# Changing a nanobody against a Pleosporales HD domain-containing protein

The target is an HD domain-containing protein from Pleosporales, or possibly one domain of it: MQTRILATITVPNTPSITAAIAYTREQVAPQTFNHVMRSWLIGMASVSRLPTSLTSSLDLEAFAVAAILHDLGWSHNADLVTHDKRFEVDGANAARAFLLEQGWDVDRAQKVWDAIVLHTIPSIAAHASLLTALVSTGVMTELASPDVTRDMFGPDLVQATQDEWEAINRDFPREGLKGHLNETLIGLCRSKPEGVYGTWVAGYGEKFLGGEGWVDKRKGVDLIEGLTRE

The starting nanobody is: QVQLQESGGGLVQAGGSLRLSCTYSGQSLSNYLVGWFRQAPGKERETVATILGSSGFTQYADAVKGRFTISRDNAKDTVYLEMNSLKPEDTAVYYCASLNLFSSSNDFDNWGQGTQVTVSS

Structure prediction before any mutation:
Amino acid sequence: MQTRILATITVPNTPSITAAIAYTREQVAPQTFNHVMRSWLIGMASVSRLPTSLTSSLDLEAFAVAAILHDLGWSHNADLVTHDKRFEVDGANAARAFLLEQGWDVDRAQKVWDAIVLHTIPSIAAHASLLTALVSTGVMTELASPDVTRDMFGPDLVQATQDEWEAINRDFPREGLKGHLNETLIGLCRSKPEGVYGTWVAGYGEKFLGGEGWVDKRKGVDLIEGLTRE
Amino acid sequence: QVQLQESGGGLVQAGGSLRLSCTYSGQSLSNYLVGWFRQAPGKERETVATILGSSGFTQYADAVKGRFTISRDNAKDTVYLEMNSLKPEDTAVYYCASLNLFSSSNDFDNWGQGTQVTVSS
């Protein structure tokens, strides 16, 4: 498998990876594009420091495209975004469809789907396949930093250094990231509340739109307390 | 750095055809999205067509769909624009440009010098 160096990180360089980069760049805002590229590179920095006995069976091309494609559910292309599914499902569905068009077999594309759909739930993802765990912890490390993520989830899969994290940020800047994340997630609460209720994104609706009467209509506690009968 | 050079422009009658070539050097085409752009006098530069150097995936502006075809030959490090059924409104300077897929920038930042296409009525 051919490789290249990006922001000091050695990564695979394949036609599927370059197609995924081009596709994501077309579908998402610049801040989201930089976020997914950083997620890939930070995750690869961790992979590069893990024992070969652990990573020898890891599909590095699948890891790359999972990281690169993981936020397609935030696309400005209405064809990729549903009104009734959470954005992680929209993103996973779009990524799987893209990979099938690239000639990937169904089982291989499904493993990417699994990693993407779980990426925002590291407390589950960290215990799933190695691919899924590394995508989720790579994304969390991108958002928070290596030290914070190690404190939250332990050091085993979070091996990227602060120096690597900073080098990656220099090549893929974080300008406007927090504001863009807030705008995107609040926007989902407005545009697709049926895909937000009962998910972590509902916290954005209650925090930022509560003055407009926005409430999470599908909390798990309300299911048990209000609907479950003895 | 990728270096780009256009050729194949000229004067042609309406309804005619031209083939533009963009030869590049310095790095593999597979790392780039390559586009043809045009700029008529007094107008903003506009995208005509793009091609992904790795897969050959193409996109076209609505004004040229069905008339223009973008293609690549990685063995010759060349991207082509076949222009058929040319109209006077296709008159412009045509540029090829590339975007590094592995860069944070969405800007095409390597440009050729341009080649004039003039379509007479």

The site centers on a target helix bearing Thr18, Ala19, Ile21, Ala22, Arg25 and Glu26, with strand residues Arg4 and Leu6 nearby. Of the binder's three recognition loops, CDR1 reaches Arg4, CDR2 meets the helix, and CDR3 touches both helix and strand. Numbering is sequential along each chain and follows no antibody scheme. All structures and binding outcomes here are computational estimates, and none has been measured.

Variant 1. With Leu52 changed to Tyr in CDR2 and Ser103 to Met in CDR3, the nanobody is predicted to bind far more tightly. Leu52 lies against target Ala19 and Ala22, whereas Tyr rests on Thr18. Binder Phe57 now covers both alanines and target Phe98, while binder Ser54 loses its hydrogen bond to Thr18. Position 103 keeps its backbone hydrogen bond to target Arg25. The new aromatic packing may explain the gain, though this variant cannot separate the two changes. It becomes the current lead.

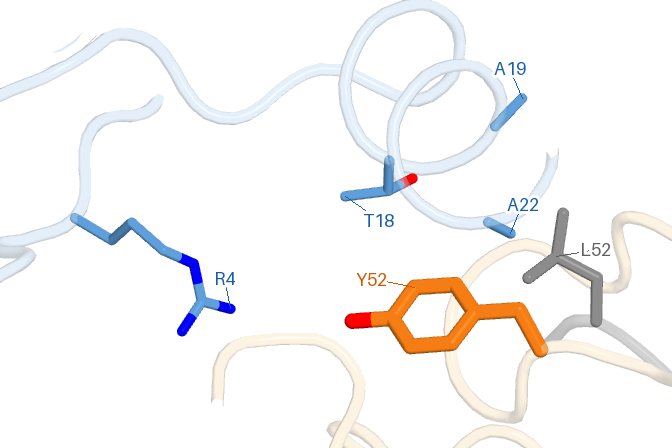
Leu52 to Tyr, with the old side chain gray, the new one orange, and target Arg4, Thr18, Ala19 and Ala22 blue. Dashes in these pictures mark polar contacts in a single prediction; some don't hold up in repeat predictions, and the text doesn't count them.

Variant 2. Modeling suggests that, on changing Asn100 to Ser in CDR3, the binder loses much of its affinity. Asn100 only grazes target Arg25, and the variant cannot be placed reliably, so the contacts leave the loss unexplained.

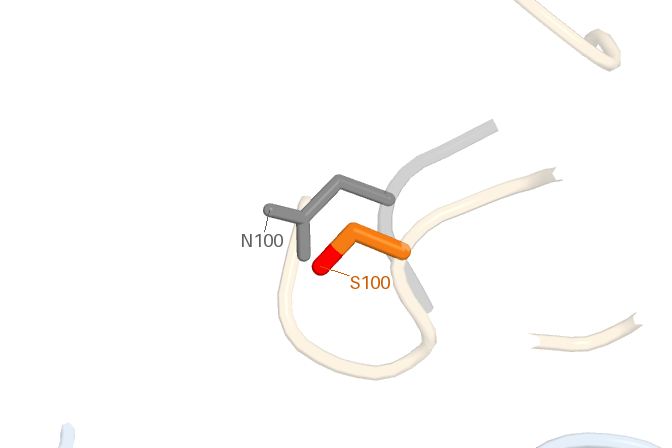
Asn100 to Ser, with no target residue near enough to draw.

Variant 3. By the model's reckoning, changing Phe102 to Tyr in CDR3 gives a far weaker binder than the current lead. Phe102 nestles among target Arg4, Leu6, Thr18 and Ile21, but no dependable complex emerges with Tyr. The added hydroxyl may be too bulky or too polar for this largely nonpolar patch.

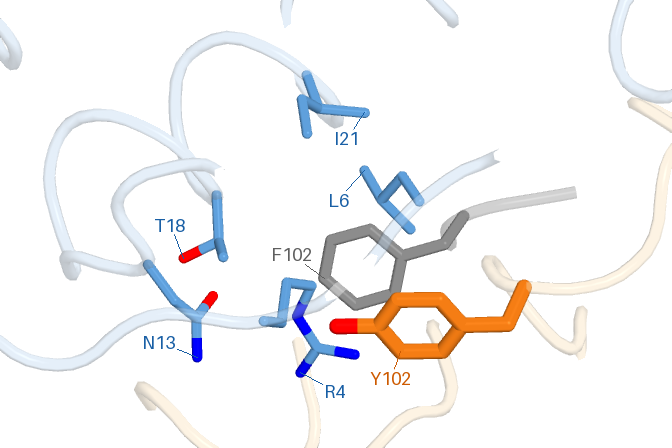
Phe102 to Tyr, overlaid on the earlier pose, near target Arg4, Leu6, Asn13, Thr18 and Ile21.

Variant 4. The Asn106 to Asp variant looks like a worse binder in the model. This CDR3 position stays against target Pro30 but loses its hydrogen bond to Arg25. A carboxylate could pair with arginine, yet no salt bridge appears, and new packing of binder Gln59 against target Tyr23 and Glu26 apparently does not compensate.

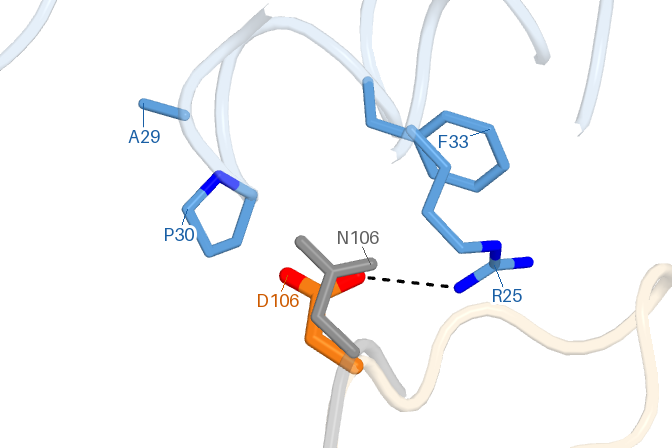
Asn106 to Asp beside target Arg25, Ala29, Pro30 and Phe33.

Variant 5. With Tyr52 changed to Ser and Leu101 to Met, predicted affinity stays about the same. Ser52 scarcely reaches target Thr18. In CDR3, Met101 keeps leucine's contacts with target Thr18 and Arg25 but gives up Ile21 and Ala22, and binder Phe57 also leaves Ala22. In possible compensation, binder Ser54 bonds to Thr18 again, binder Ser55 meets target Pro15 and Ala19, and binder Asp62 no longer sits near the like-charged target Asp79. Neither change is kept.

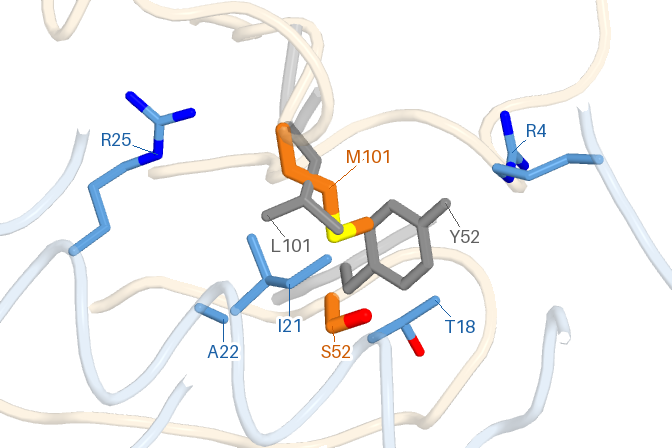
Leu101 to Met and Tyr52 to Ser, with target Arg4, Thr18, Ile21, Ala22 and Arg25.

Variant 6. Changing Gly53 to Leu in CDR2 has a favorable effect on computed binding. Neither residue touches the target consistently, so the contacts offer no explanation, although replacing a flexible glycine may steady the loop. Leu53 joins Tyr52 and Met103 in the current lead.

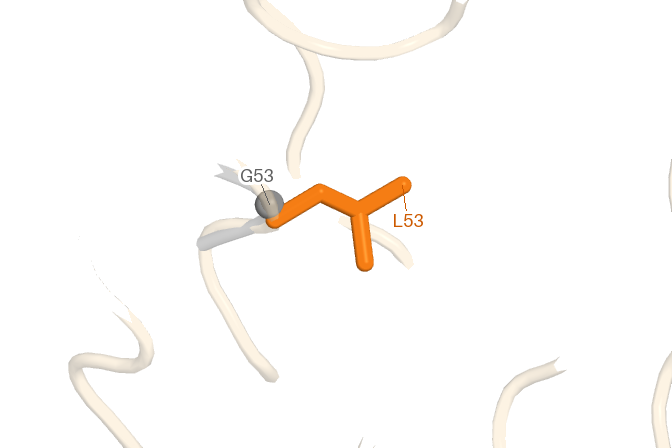
Gly53 to Leu, with no target residue within drawing range.

Variant 7. When Phe102 is changed to Tyr in this new background, the nanobody is expected to bind far more loosely. The Phe ring still lies among target Arg4, Leu6, Thr18 and Ile21, and Tyr again yields no trustworthy placement. The repeat supports the inference that this patch accommodates the hydroxyl poorly.

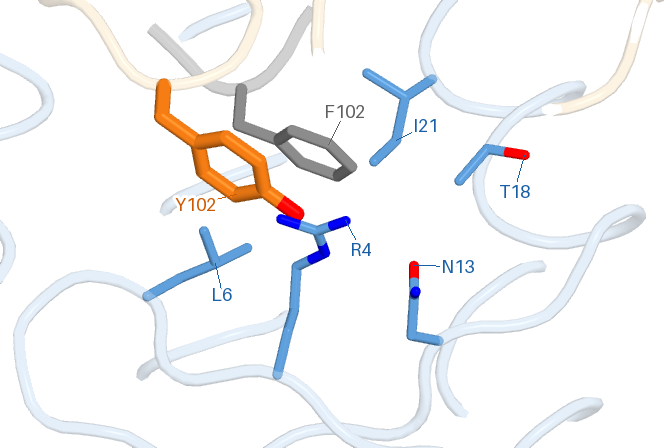
Phe102 to Tyr, superimposed on the earlier pose, among target Arg4, Leu6, Asn13, Thr18 and Ile21.

Variant 8. Modeling suggests that, on changing Leu101 to Glu, the binder suffers a large loss of affinity. Glu keeps the backbone bond to target Arg25 and forms a salt bridge with Arg4, but abandons leucine's packing against Thr18, Ile21 and Ala22. The nanobody shifts: its Tyr52 and Ser55 gain hydrogen bonds, its Gln59 loses one, and its Phe57 trades target Ala22 and Phe98 for Pro15. The new polar contacts seem a poor substitute for nonpolar packing on the helix.

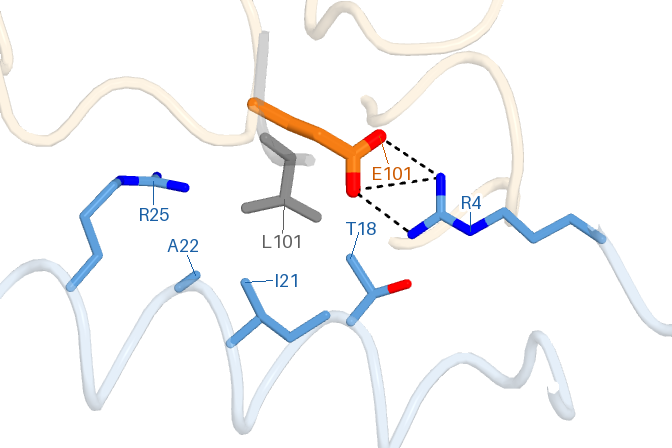
Leu101 to Glu near target Arg4, Thr18, Ile21, Ala22 and Arg25.

Variant 9. By the model's reckoning, the Gln59 to Lys variant is a much weaker binder. Gln59, in CDR2, hydrogen-bonds to the backbone of target Ala22 and leans on Glu26. Although Lys might complement that glutamate, the variant's position is uncertain. The amide's fit may matter more here than an opposite charge.

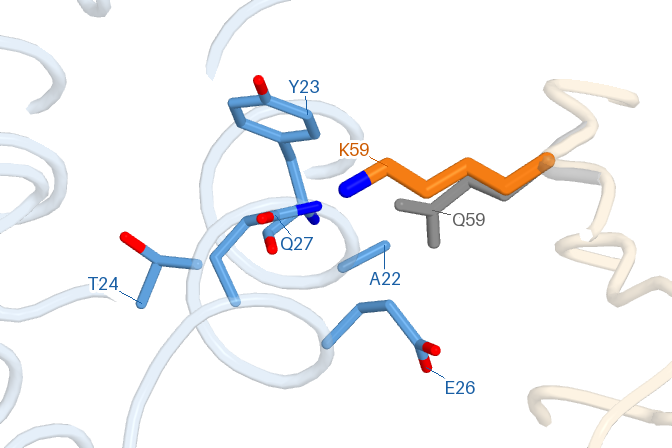
Gln59 to Lys, overlaid on the earlier pose, beside target Ala22, Tyr23 and Glu26.

Variant 10. The Phe57 to Met variant looks like a far worse binder in the calculation. The CDR2 ring spans target Ala19, Ala22 and Phe98, while Met gives no reliable complex. Both are hydrophobic, so the ring's broad, rigid face is probably what suits this surface.

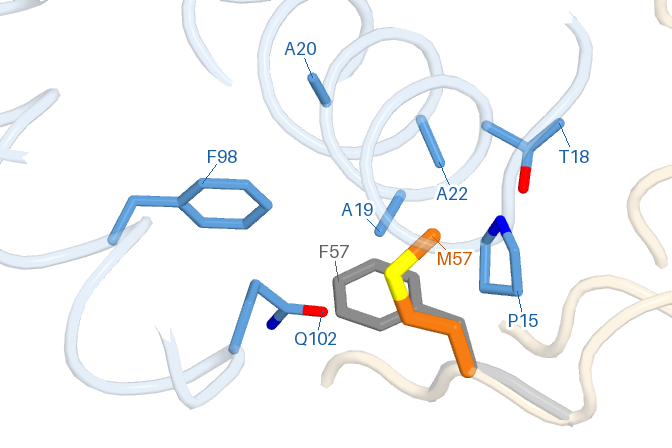
Phe57 to Met, set on the earlier pose, with target residues including Ala19, Ala22 and Phe98.

Variant 11. When Met103 is changed back to Ser, predicted affinity goes up. Both bond to target Arg25 through the backbone. Binder Ser104 gains a backbone hydrogen bond to target Asn34, while binder Phe102 loses contact with target Thr18. The smaller residue may let CDR3 settle better, which suggests that the gain in variant 1 comes from position 52. Ser103 is carried forward.

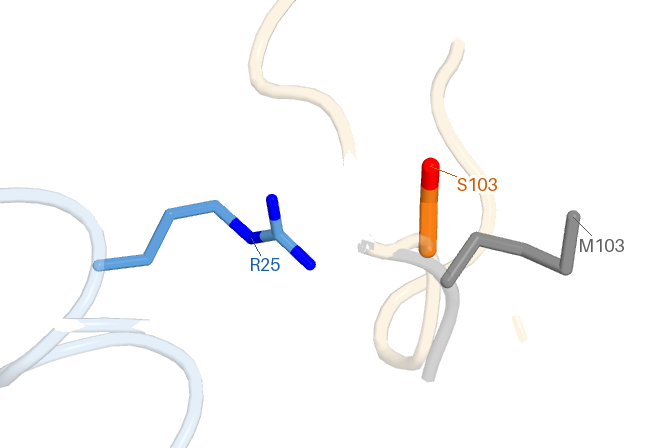
Met103 to Ser beside target Arg25.

Variant 12. With Asn31 changed to Val in CDR1, the nanobody is predicted to bind much more loosely. Asn31 hydrogen-bonds to target Arg4, which valine's side chain cannot do. Losing that bond is a plausible cause, though the variant has no dependable bound structure.

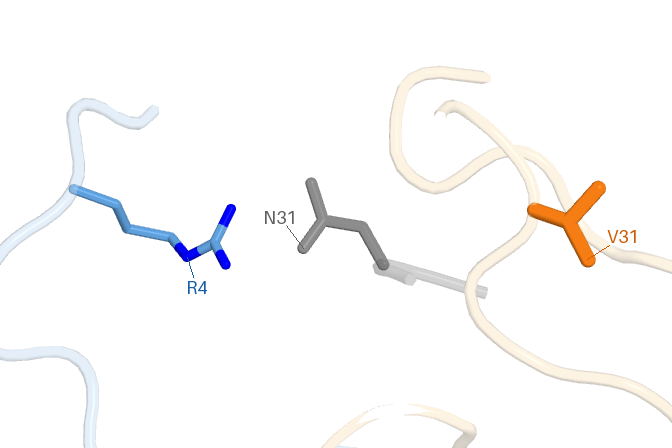
Asn31 to Val, overlaid on the earlier pose, next to target Arg4.

Variant 13. Modeling suggests that, on changing Tyr52 to Leu and Leu53 to Ile, the binder roughly retains its affinity. Leu52 rests on target Thr18 as Tyr does, and position 53 still makes no lasting contact. Binder Leu33, Phe57 and Asn106 add packing on target Ala22, Tyr23 and Arg25, respectively, without net benefit. Tyr52 thus appears replaceable in this setting, but the current lead stands.

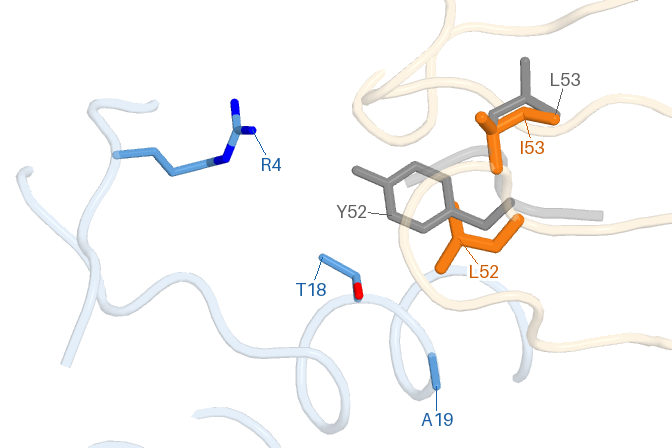
Tyr52 to Leu and Leu53 to Ile, with target Arg4, Thr18 and Ala19.

Variant 14. Changing Leu33 to Phe in CDR1 gives, by the model's reckoning, a far weaker binder. Leu only brushes target Ala22 and Arg25, whereas Phe presses against Ala22. However, binder Asn31 loses its bond to target Arg4, and binder Phe57 leaves target Ala19 and Phe98. The extra bulk may pry these contacts apart.

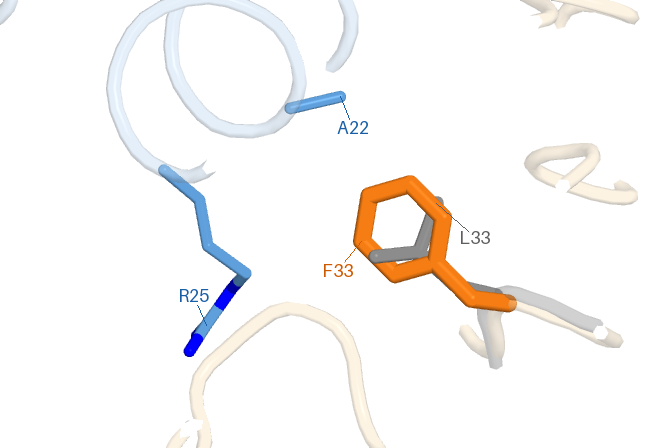
Leu33 to Phe near target Ala22 and Arg25.

Variant 15. The Phe102 to Gly variant looks like a much worse binder in the model. Glycine removes the ring that contacts target Arg4, Leu6 and Ile21, and no reliable placement results. Together with the Tyr variants, this suggests a patch that needs filling by a closely fitting nonpolar group.

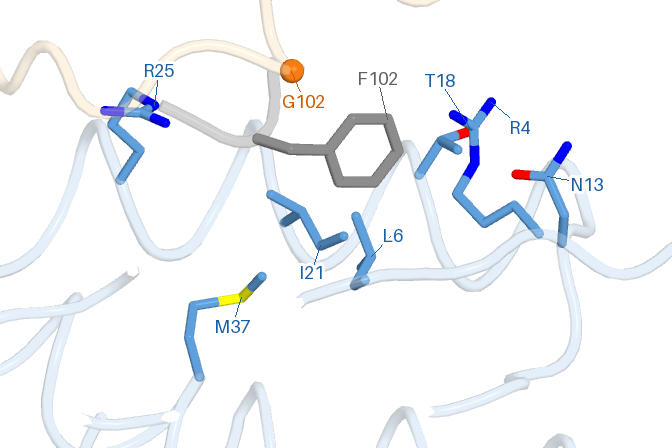
Phe102 to Gly, set on the earlier pose, with target residues including Arg4, Leu6 and Ile21.

The best design overall is variant 11, which differs from the start by Leu52 to Tyr and Gly53 to Leu. It is predicted to bind far better than the start, and its interface is modeled with confidence.

Its sequence is: QVQLQESGGGLVQAGGSLRLSCTYSGQSLSNYLVGWFRQAPGKERETVATIYLSSGFTQYADAVKGRFTISRDNAKDTVYLEMNSLKPEDTAVYYCASLNLFSSSNDFDNWGQGTQVTVSS

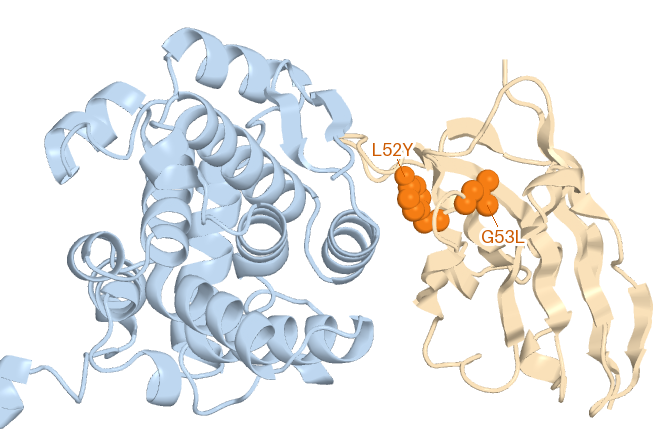
The final complex, with the target pale blue, the binder pale orange, and the changed side chains, Tyr52 and Leu53, as orange spheres.

For this target, the predictions favor nonpolar packing along the helix and adjacent strand, supplied by binder Phe57, Leu101 and Phe102. Around this core they favor neutral, hydrogen-bonding amides at binder positions 31, 59 and 106, and a CDR3 backbone that holds target Arg25, with small Ser103 beside Ser104. Leu53 and Asn100 are preferred despite little direct contact, while position 52 accepts alternatives when paired with other changes. The predictions argue against introducing charge at 59, 101 or 106, enlarging Leu33, removing the ring at 57 or 102, or adding a hydroxyl to Phe102.